Notebook: VH and VL substitutions against a Streptomyces hydrolase-domain protein

The surface covered by the binder is a patch of neighbouring strands and the loops beside them. It mixes two adjacent arginines, a glutamate, a tryptophan and a stretch of small residues, many of them glycine and alanine. It belongs to a 3-keto-disaccharide hydrolase domain-containing protein from Streptomyces, and the binder is an antibody Fv made of VH and VL. All structures and outcomes here are computed, not measured, so experiments could disagree with them.

Target sequence: MPTPSRRGGPAGSTTGACWATSGGVLSETCGGAGGNKSIAGSTGWTDYRLAGDVRIDSGAQAGFVVRASDPGQGADALDGYYIGVSSRRIVLGEQNGAWKELAQTAVPGGLATGRWYHLTVKAVGCALTVTGRPSGSPAPPTGFTYQDPDCSFTRGAIGVRDQAGTASWRHLTVTGSG

Starting binder: VH: QVQLQESGAEVMKPGASVKISCKATGYNIKNFAMEWVKQRPGHGLEWIGEIDPRKGYTYYNEKFKGKATFTADTSSNTAYMQLSSLTSEDSAVYYCARIEQDSFYWGQGTTLTVSS VL: DIELTQSPATLSVTPGDSVSLSCRASQSVDLLLHWYQQKSHESPRLLIKYAAILASGIPSRFSGSGSGTDFTLSINSVETEDFGMYFCQQAGSTPYTFGGGTKLEIK

Predicted structure:
């Protein structure tokens, strides 16, 4: 299942972000108040698991998008689900030119900026299963499964996104395309 | 769509305890932390702390440790704050809220009056 | 705790004036600063999130700017419905804290 483990430059990005790669790490380095995003893969993918490491370099939060299409300028200019981590929480929401927050859970012990966090999201049918733990930690992951009663997005690509800050990603893998 | 409905105003004597409720509609409280905020006239707004109803984790602002206790009942979709050993300094409006992330909702406030 | 200092405490203006309200943090909160309006006997209403993002349903005459420790809420051409209290709130570290507020009143 070799798919984008990192992306070079702004392909798939539609906001005024600075994207760089170095040593297998993809970074967004300009920040700004809105959400910066870059997507990859196929908008035809349905059921899959995205896993990788995310690091908040500054600001509010960063993470993944799944079942994504139509990325555009602006904080919520994307069709798809966003799964992010902040200093205190893992969050799940949907975007369609607007933000609808669906669920969150606490990050035990918090997450300091500059620390790698291993984040996973599995999309199967209308269910999203999210887990997180500090990268390399033997501790059990935290997380949840959310059953989306609207089943808002059933297919789409993967990607990365930050909000109100800068972030980095590494070791991205996707498995189980439907 | 999302609403946070708090219990009604309370008048209490010093030394008593009170339990303020916050019933959520439009979402399941297990999916979001619930924040509690105090507002006294002339003193602005103070964050009391929060509960994560999914895990039962609580965090209290140090100023309110021993004063406030948070609980949640996911079956009734309701969060609670108990205030103990009431004094006149506890007279305030108390809000339940979601005041973090991209979704910001506030209850209508519960006025507590502590008087002898 | 991160202290938020709002200035001025009171701002008296005529409708149609443009104004700026200041919020200064005792240490950096990056972009994790929100602005609320509160009218008498009401709950706070979110105006601006993350320093600069206009909340849903808020008129475009409101805007926010700043990062780190210095933040500004601007109201271009104040309307009569804008009079009331304005608070900043930081979400950079716990405990979350609020500024003391700026009262915007008719001159």
């Amino acid at each position: 299942m070799p798919t984008p483990s990192r992306r070079g430059g702004p392909a798939g990005s539609t906001t005024g972000a600075c994207w760089a790669t170095s040593g297998g790490v993809l970074s967004e380095t300009c920040g700004g108040a809105g959400g910066n995003k870059s997507i990859a893969g196929s908008t035809g993918w349905t059921d899959y698991r995205l896993a990788g490491d995310v690091r908040i370099d500054s600001g509010a939060q960063a993470g993944f998008v799944v079942r994504a299409s139509d990325p555009g300028q602006g904080a919520d200019a994307l069709d798809g689900y966003y799964i992010g981590v902040s200093s205190r929480r893992i969050v799940l929401g949907e975007q369609n030119g607007a933000w609808k927050e669906l669920a969150q859970t606490a990050v035990p012990g918090g997450l300091a900026t500059g620390r790698w966090y291993h984040l996973t999201v599995k999309a199967v049918g209308c269910a999203l299963t999210v887990t997180g733990r500090p990268s390399g930690s033997p501790a059990p992951p935290t997380g949840f499964t959310y059953q989306d009663p609207d089943c808002s997005f059933t297919r789409g690509a993967i990607g990365v996104r930050d909000q109100a800050g800068t972030a980095s990603w590494r070791h991205l893998t996707v498995t189980g395309s439907g | 769509q999302v609403q946070l409905q708090e219990s009604g105003a309370e008048v209490m004597k010093p030394g008593a305890s009170v339990k303020i409720s916050c019933k959520a509609t439009g979402y399941n409280i297990k999916n979001f932390a619930m924040e509690w905020v105090k507002q006294r006239p002339g003193h602005g707004l103070e964050w009391i702390g929060e509960i994560d109803p999914r895990k039962g984790y609580t965090y209290y602002n140090e100023k309110f440790k021993g004063k406030a206790t948070f609980t949640a009942d996911t079956s009734s979709n309701t969060a609670y704050m108990q205030l103990s050993s009431l004094t006149s300094e506890d007279s305030a409006v108390y809000y339940c809220a979601r005041i973090e992330q991209d979704s910001f909702y506030w209850g209508q406030g519960t006025t507590l009056t502590v008087s002898s | 705790d991160i202290e938020l200092t709002q200035s001025p405490a009171t701002l008296s203006v005529t409708p149609g004036d443009s104004v700026s309200l200041s919020c200064r943090a005792s240490q950096s909160v990056d972009l994790l600063l929100h602005w609320y309006q509160q009218k008498s006997h009401e709950s706070p209403r979110l105006l601006i999130k993350y320093a600069a993002i206009l909340a849903s349903g808020i008129p475009s005459r409101f805007s926010g700017s700043g990062s780190g420790t210095d933040f500004t809420l601007s109201i271009n051409s104040v309307e009569t419905e804008d009079f009331g209290m304005y608070f900043c709130q930081q979400a950079g570290s716990t405990p979350y804290t609020f500024g003391g507020g700026t009262k915007l009143e008719i001159k």

Numbering runs sequentially along each chain and follows no antibody scheme. In the starting model, VH covers the charged side of the patch: Glu35, Glu50 and Glu100 form salt bridges with target Arg89, and Glu50 also reaches target Arg88. VH Phe32 lies along target residues Glu101 to Gln104. VL covers the small residues, with Leu31, Leu32, Tyr50 and Ile53 spread over target Gly32, Ala33, Gly59, Ala60 and Ala164. This design is the first incumbent.

Step 1. The substitutions are asparagine in place of Arg54 in VH CDR-H2 and phenylalanine in place of Tyr50 in VL CDR-L2. The double variant should bind the target far less tightly than the incumbent, so it is set aside. Arg54 hydrogen-bonds to the backbone of target Gln104 and packs against target Phe144; Asn54 keeps only slight contact with Gly143 and Phe144. Phe50 still covers target Ala60 but loses Ala164. The shorter Asn54 probably cannot span what arginine did, though the model does not separate the two changes.

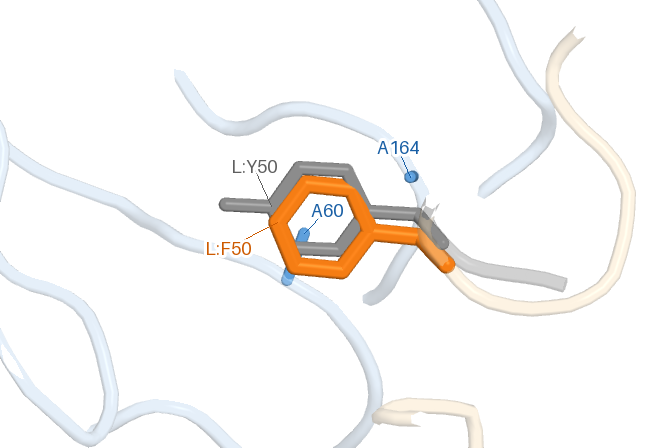
Phenylalanine (orange) in place of VL Tyr50 (gray), with target Ala60 and Ala164 in blue; the old binder is laid onto the new pose. Dashes in these pictures mark polar contacts in a single prediction; the description keeps to bonds found in a majority of the models.

Step 2. Arginine replaces Tyr50 of VL, alone this time. If the binder takes on this substitution, its engagement with the target will likely be severely impaired, and the incumbent stays. Tyr50 rests on target Ala60 and Ala164, whereas the model cannot place Arg50 with confidence, so its contacts are unknown. A plausible reason is that a charged side chain gains little from two alanines that suit an aromatic ring.

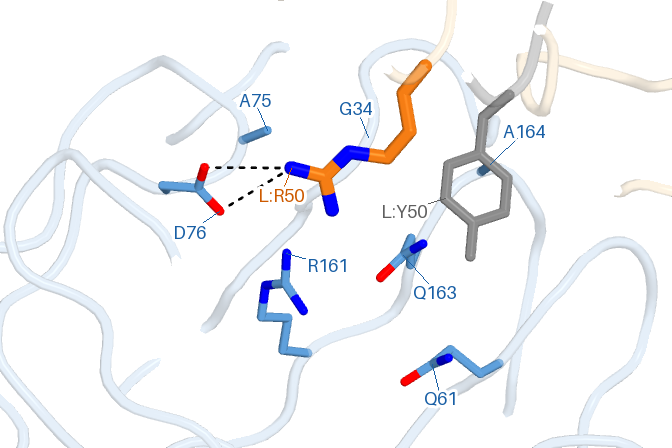
Arginine in place of VL Tyr50, with target Gly34, Gln61, Ala75, Asp76, Arg161, Gln163 and Ala164.

Step 3. Serine goes in place of Asn31 in VH CDR-H1 and also in place of Leu32 in VL CDR-L1. With both installed, the binder is predicted to prove a much inferior one, and neither is kept. Asn31 packs on target Ala103 and pairs backbone to backbone with Gln104; Leu32 covers target Gly59 and Ala60. Neither new serine is placed reliably. Serine is smaller than either original, so lost packing may contribute, but the share of each substitution is unknown.

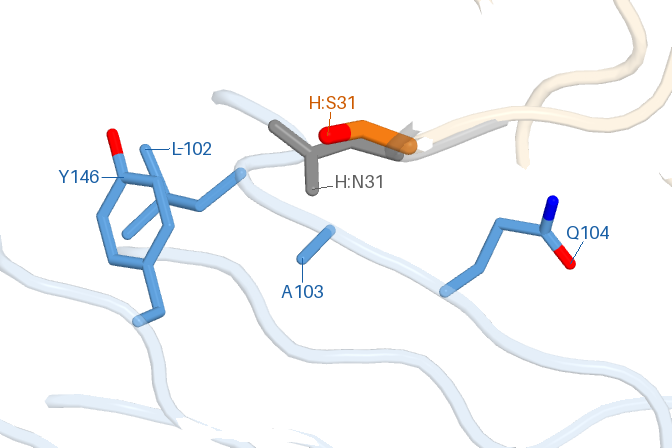
Serine in place of VH Asn31, with target Leu102, Ala103, Gln104 and Tyr146.

Step 4. Two VL substitutions are made: serine in place of Ala52 in CDR-L2 and lysine in place of Gly92 in CDR-L3. The predicted effect on target engagement is an improvement relative to the incumbent, and both are carried forward. The contacts do not explain it. Residue 52 grazes target Ala33 before and after, and residue 92 has no lasting contact either way. Elsewhere VH Gln101 gains packing on target Arg89, while VH Glu35 loses its salt bridge to Arg89 and VL Asp30 its contacts with Gly59.

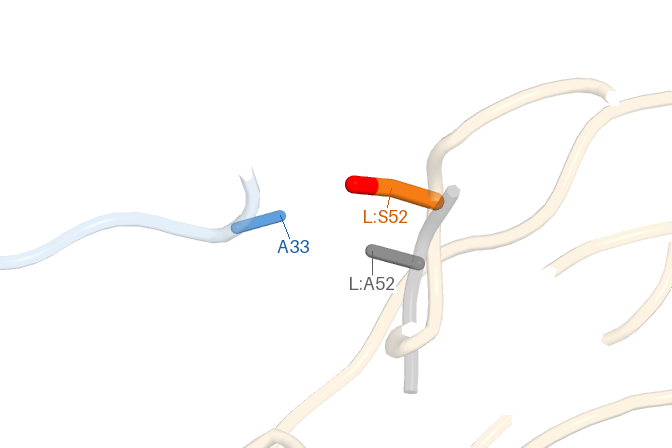
Serine in place of VL Ala52, with target Ala33.

Step 5. Serine replaces Asp52 in VH CDR-H2, and phenylalanine replaces Leu31 in VL CDR-L1. When both go into the binder, predicted affinity for the target falls sharply, and the incumbent from step 4 stands. Asp52 makes a salt bridge with target Arg89 and hydrogen-bonds to the backbone of Ala106; Leu31 packs on Gly32 and Ala164. Neither replacement has a trustworthy position in the model. Serine carries no charge to offer Arg89, which may account for part of the loss, but the larger Phe31 could be equally responsible.

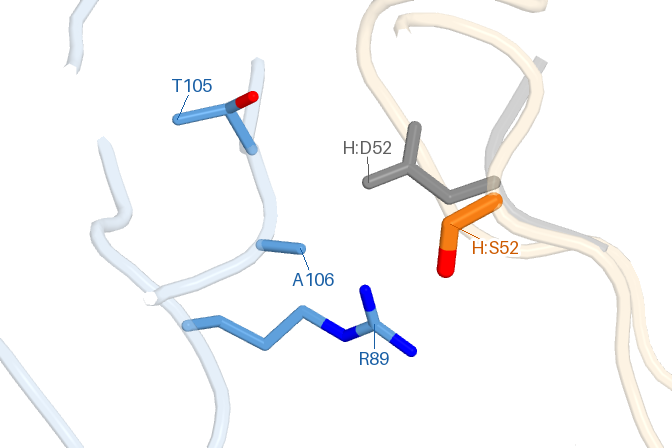
Serine in place of VH Asp52, laid onto the earlier design's pose, with target Arg89, Thr105 and Ala106.

Step 6. Valine goes in place of Thr94 in VL CDR-L3, as a single substitution. The variant should bind the target more tightly than the incumbent, and it becomes the new one. Both side chains pack against target Arg88, so the listed contact is unchanged. Valine is close to threonine in size but has no hydroxyl, and the gain may reflect a less polar side chain lying against the carbon chain of the arginine.

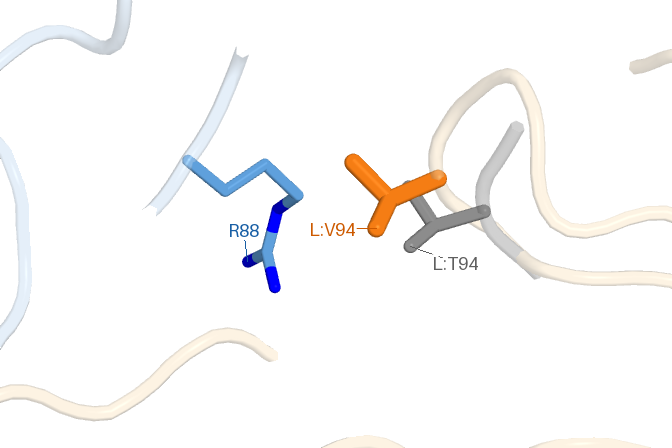
Valine in place of VL Thr94, with target Arg88.

Step 7. Glutamate replaces Asp30 in VL CDR-L1, again alone. If the binder takes on this substitution, its engagement with the target will likely be preserved, and with no gain to bank the incumbent keeps Asp30. In the incumbent's model Asp30 makes only light contact with target Gly59, while Glu30 hydrogen-bonds to that glycine's backbone. The charge is the same and the side chain slightly longer; the extra hydrogen bond apparently adds little.

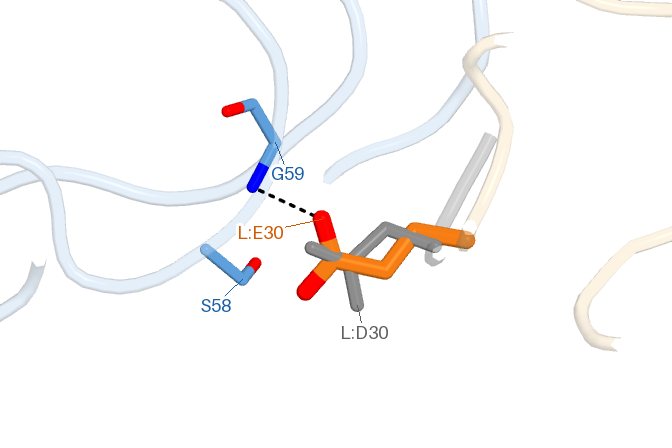
Glutamate in place of VL Asp30, with target Ser58 and Gly59.

Step 8. Arginine goes in place of Glu100 in VH CDR-H3, and serine in place of Tyr96 in VL CDR-L3. With these installed, the binder is expected to prove far inferior, and both are dropped. Glu100 packs on target Arg88 and Arg89 and forms salt bridges with both; Arg100 instead brings positive charge up to the same two arginines. Tyr96 touches Arg88 lightly, and Ser96 has no steady contact. VH Asp52 and Arg54 and VL Val94 also lose contacts. Charge repulsion is the likeliest cause, though the Tyr96 change was made at the same time.

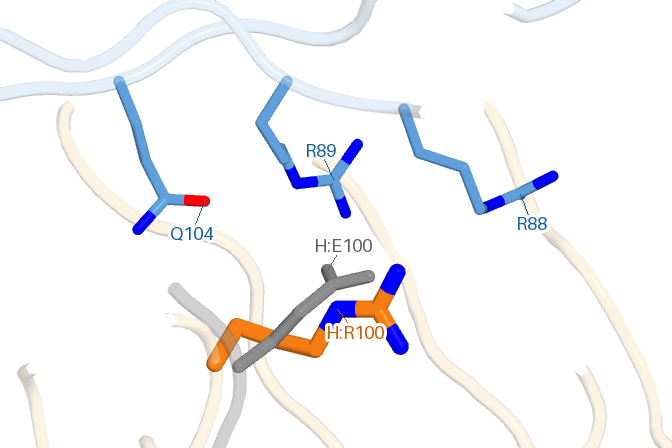
Arginine in place of VH Glu100, with target Arg88, Arg89 and Gln104.

Step 9. Serine replaces Tyr105 in VH CDR-H3, and leucine replaces Ile53 in VL CDR-L2. The predicted effect on target engagement is an improvement relative to the incumbent, so both substitutions are carried forward. Tyr105 only brushes target Glu101, and Ser105 loses even that; Leu53 packs on target Ala33 just as Ile53 did. Around them, VH Asp52 exchanges its salt bridge with Arg89 for a hydrogen bond to Thr105 and packing on Ala106, and VH Ile99 now packs on Arg89. These shifts accompany the gain, but the model does not show which substitution earns it.

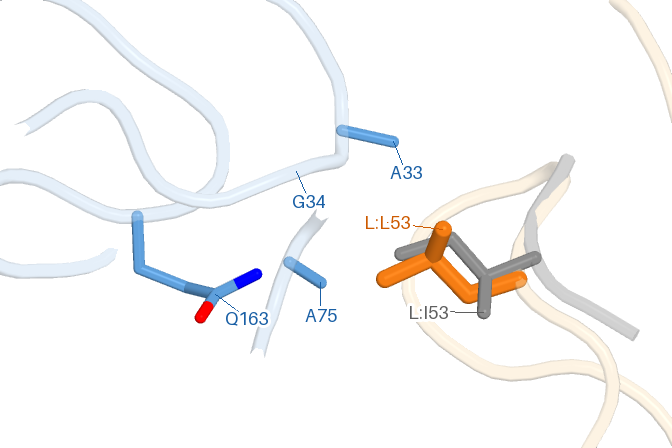
Leucine in place of VL Ile53, with target Ala33, Gly34, Ala75 and Gln163.

Step 10. Methionine goes in place of Leu53 in VL CDR-L2, and asparagine in place of Val94 in VL CDR-L3. When both go into the binder, predicted affinity for the target falls, and the incumbent from step 9 remains. Met53 keeps target Ala33 and adds Ala75, whereas Asn94 loses the packing on Arg88 that Val94 provides. VL Tyr96 gains a hydrogen bond to Arg88, and VL Asp30 loses one to Gly59. The polar Asn94 is the more likely source of the loss, but the pair was not split.

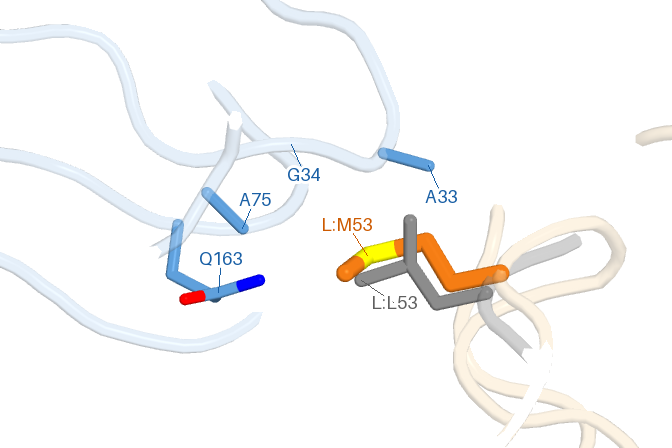
Methionine in place of VL Leu53, with target Ala33, Gly34, Ala75 and Gln163.

Step 11. Phenylalanine replaces Tyr57 in VH CDR-H2, alone. The variant should bind the target about as well as the incumbent, which therefore stays. Tyr57 packs on target Pro108; Phe57 lies more loosely against Ala106 and Pro108. Since the aromatic ring remains and only the hydroxyl goes, that hydroxyl seems to matter little here.

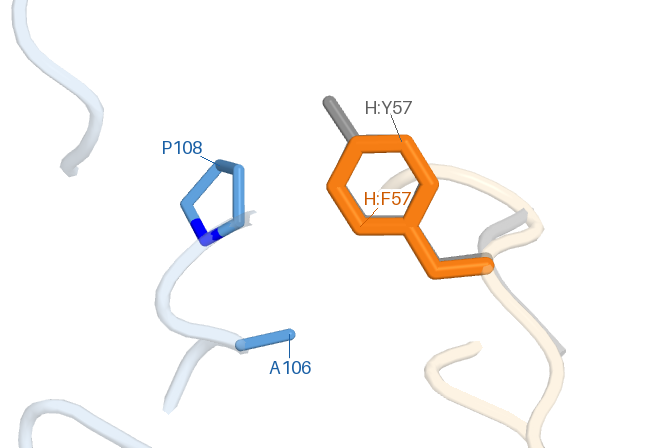
Phenylalanine in place of VH Tyr57, with target Ala106 and Pro108.

Step 12. Two VH CDR-H2 substitutions come together: threonine in place of Lys55 and tryptophan in place of Tyr57. If the binder takes on both, its engagement with the target will likely be preserved, and the incumbent is unchanged. Lys55 lightly touches target Thr105, Thr142 and Gly143, of which Thr55 keeps only Thr105. Trp57 packs on Ala106 as well as Pro108, while VH Phe32 loses its packing on Ala103. The larger aromatic surface may offset small losses, or each change may simply matter little.

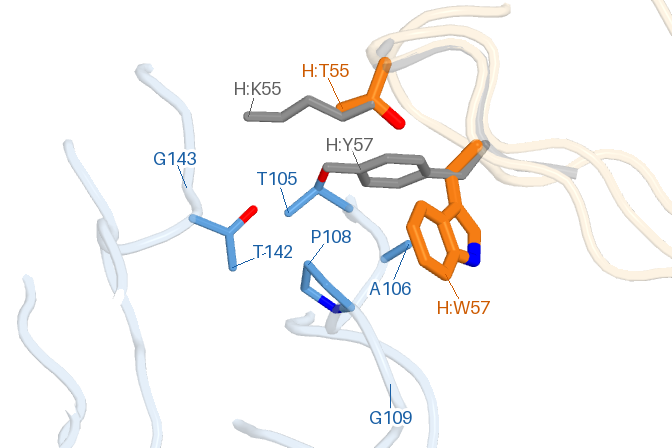
Tryptophan in place of VH Tyr57 and threonine in place of VH Lys55, with target Thr105, Ala106, Pro108, Gly109, Thr142 and Gly143.

Step 13. Arginine goes in place of Phe32 in VH CDR-H1, and alanine in place of Tyr96 in VL CDR-L3. With these installed, the binder is predicted to prove inferior, and neither is kept. Phe32 spreads over target Glu101, Leu102, Ala103 and Gln104. Arg32 gains a salt bridge with Glu101 but gives up Leu102 and Ala103. Ala96 drops the light contact that Tyr96 has with Arg88 and Arg89, and VH Asp52 loses its contacts with Thr105 and Ala106. The new charge pair evidently does not make up for everything lost, although the blame cannot be divided.

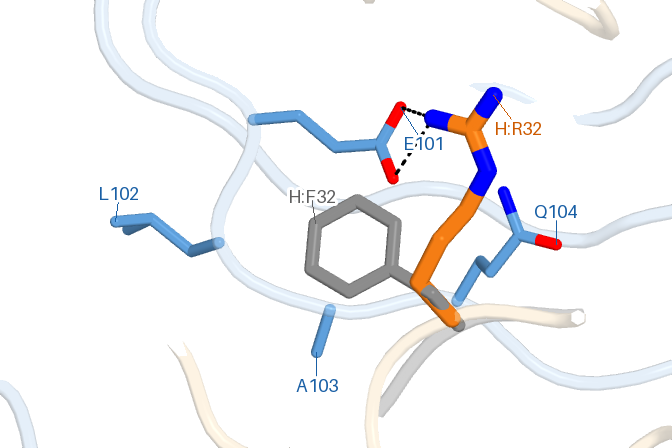
Arginine in place of VH Phe32, with target Glu101, Leu102, Ala103 and Gln104.

Step 14. Isoleucine replaces Arg54 in VH CDR-H2, and alanine replaces Gln101 in VH CDR-H3. The predicted effect on target engagement is a reduction relative to the incumbent, which is retained. Ile54 has no steady contact, so both the hydrogen bond to the backbone of Gln104 and the packing on Phe144 are gone. Ala101 keeps its own backbone hydrogen bond to target Glu101 but loses the packing on Trp99. Isoleucine cannot hydrogen-bond through its side chain, which probably contributes, alongside the shortened residue 101.

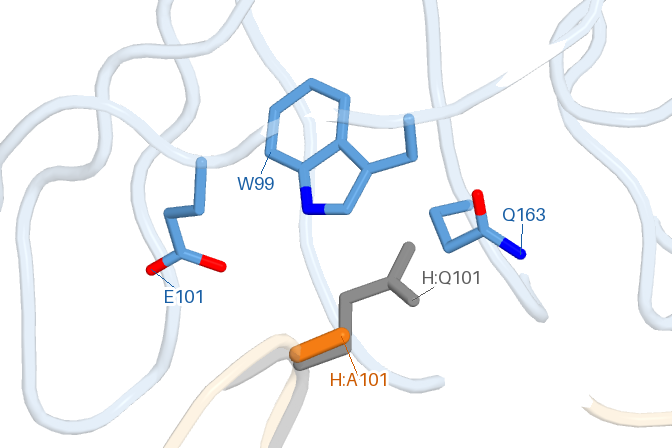
Alanine in place of VH Gln101, with target Trp99, Glu101 and Gln163.

The overall best is therefore the design from step 9, predicted to bind far better than the start. It carries Ser105 in VH and Ser52, Leu53, Lys92 and Val94 in VL.

Final binder: VH: QVQLQESGAEVMKPGASVKISCKATGYNIKNFAMEWVKQRPGHGLEWIGEIDPRKGYTYYNEKFKGKATFTADTSSNTAYMQLSSLTSEDSAVYYCARIEQDSFSWGQGTTLTVSS VL: DIELTQSPATLSVTPGDSVSLSCRASQSVDLLLHWYQQKSHESPRLLIKYASLLASGIPSRFSGSGSGTDFTLSINSVETEDFGMYFCQQAKSVPYTFGGGTKLEIK

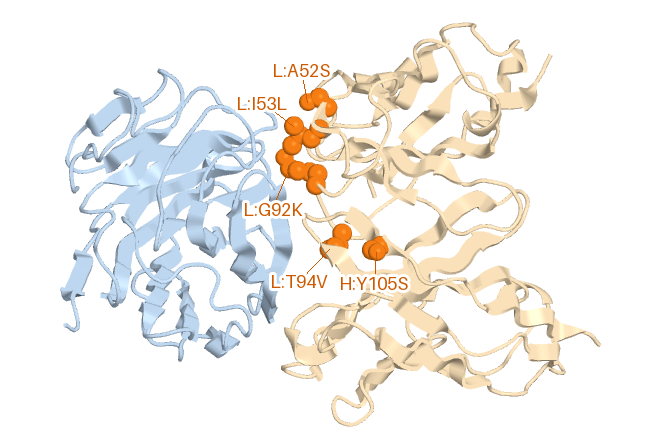
The whole final complex, with the target in pale blue, the binder in pale orange, and side chains that differ from the start as orange spheres.

What this target wants from a binder, as far as the predictions favor anything, is acidic VH side chains facing Arg88 and Arg89. Glu50 holds both in the final model, though it was never varied, and arginine at position 100 coincides with a large predicted loss. Asp52 looks worth keeping, with the caution that its only replacement came paired with another. VH position 54 favors a long side chain that can hydrogen-bond: asparagine and isoleucine both fared worse, each in a pair. Phe32 suits the strip from Glu101 to Gln104, and position 57 appears to tolerate any of the three aromatics.

On VL, the small residues of the target call for uncharged packing. Tyr50 is the clearest case, since arginine there fails badly on its own. Leu31 and Leu32 are best left alone, on paired evidence only, and leucine at 53 is a reasonable choice. Position 94 favors valine over threonine, the one gain traced to a single substitution. Acidic residues of either length serve at position 30. The things to avoid are positive charge near the two arginines, polar or charged replacements where VL meets alanine and glycine, and trimming the side chains that carry the contacts. The benefit of step 4 remains unexplained, a reminder that contacts alone do not account for every prediction.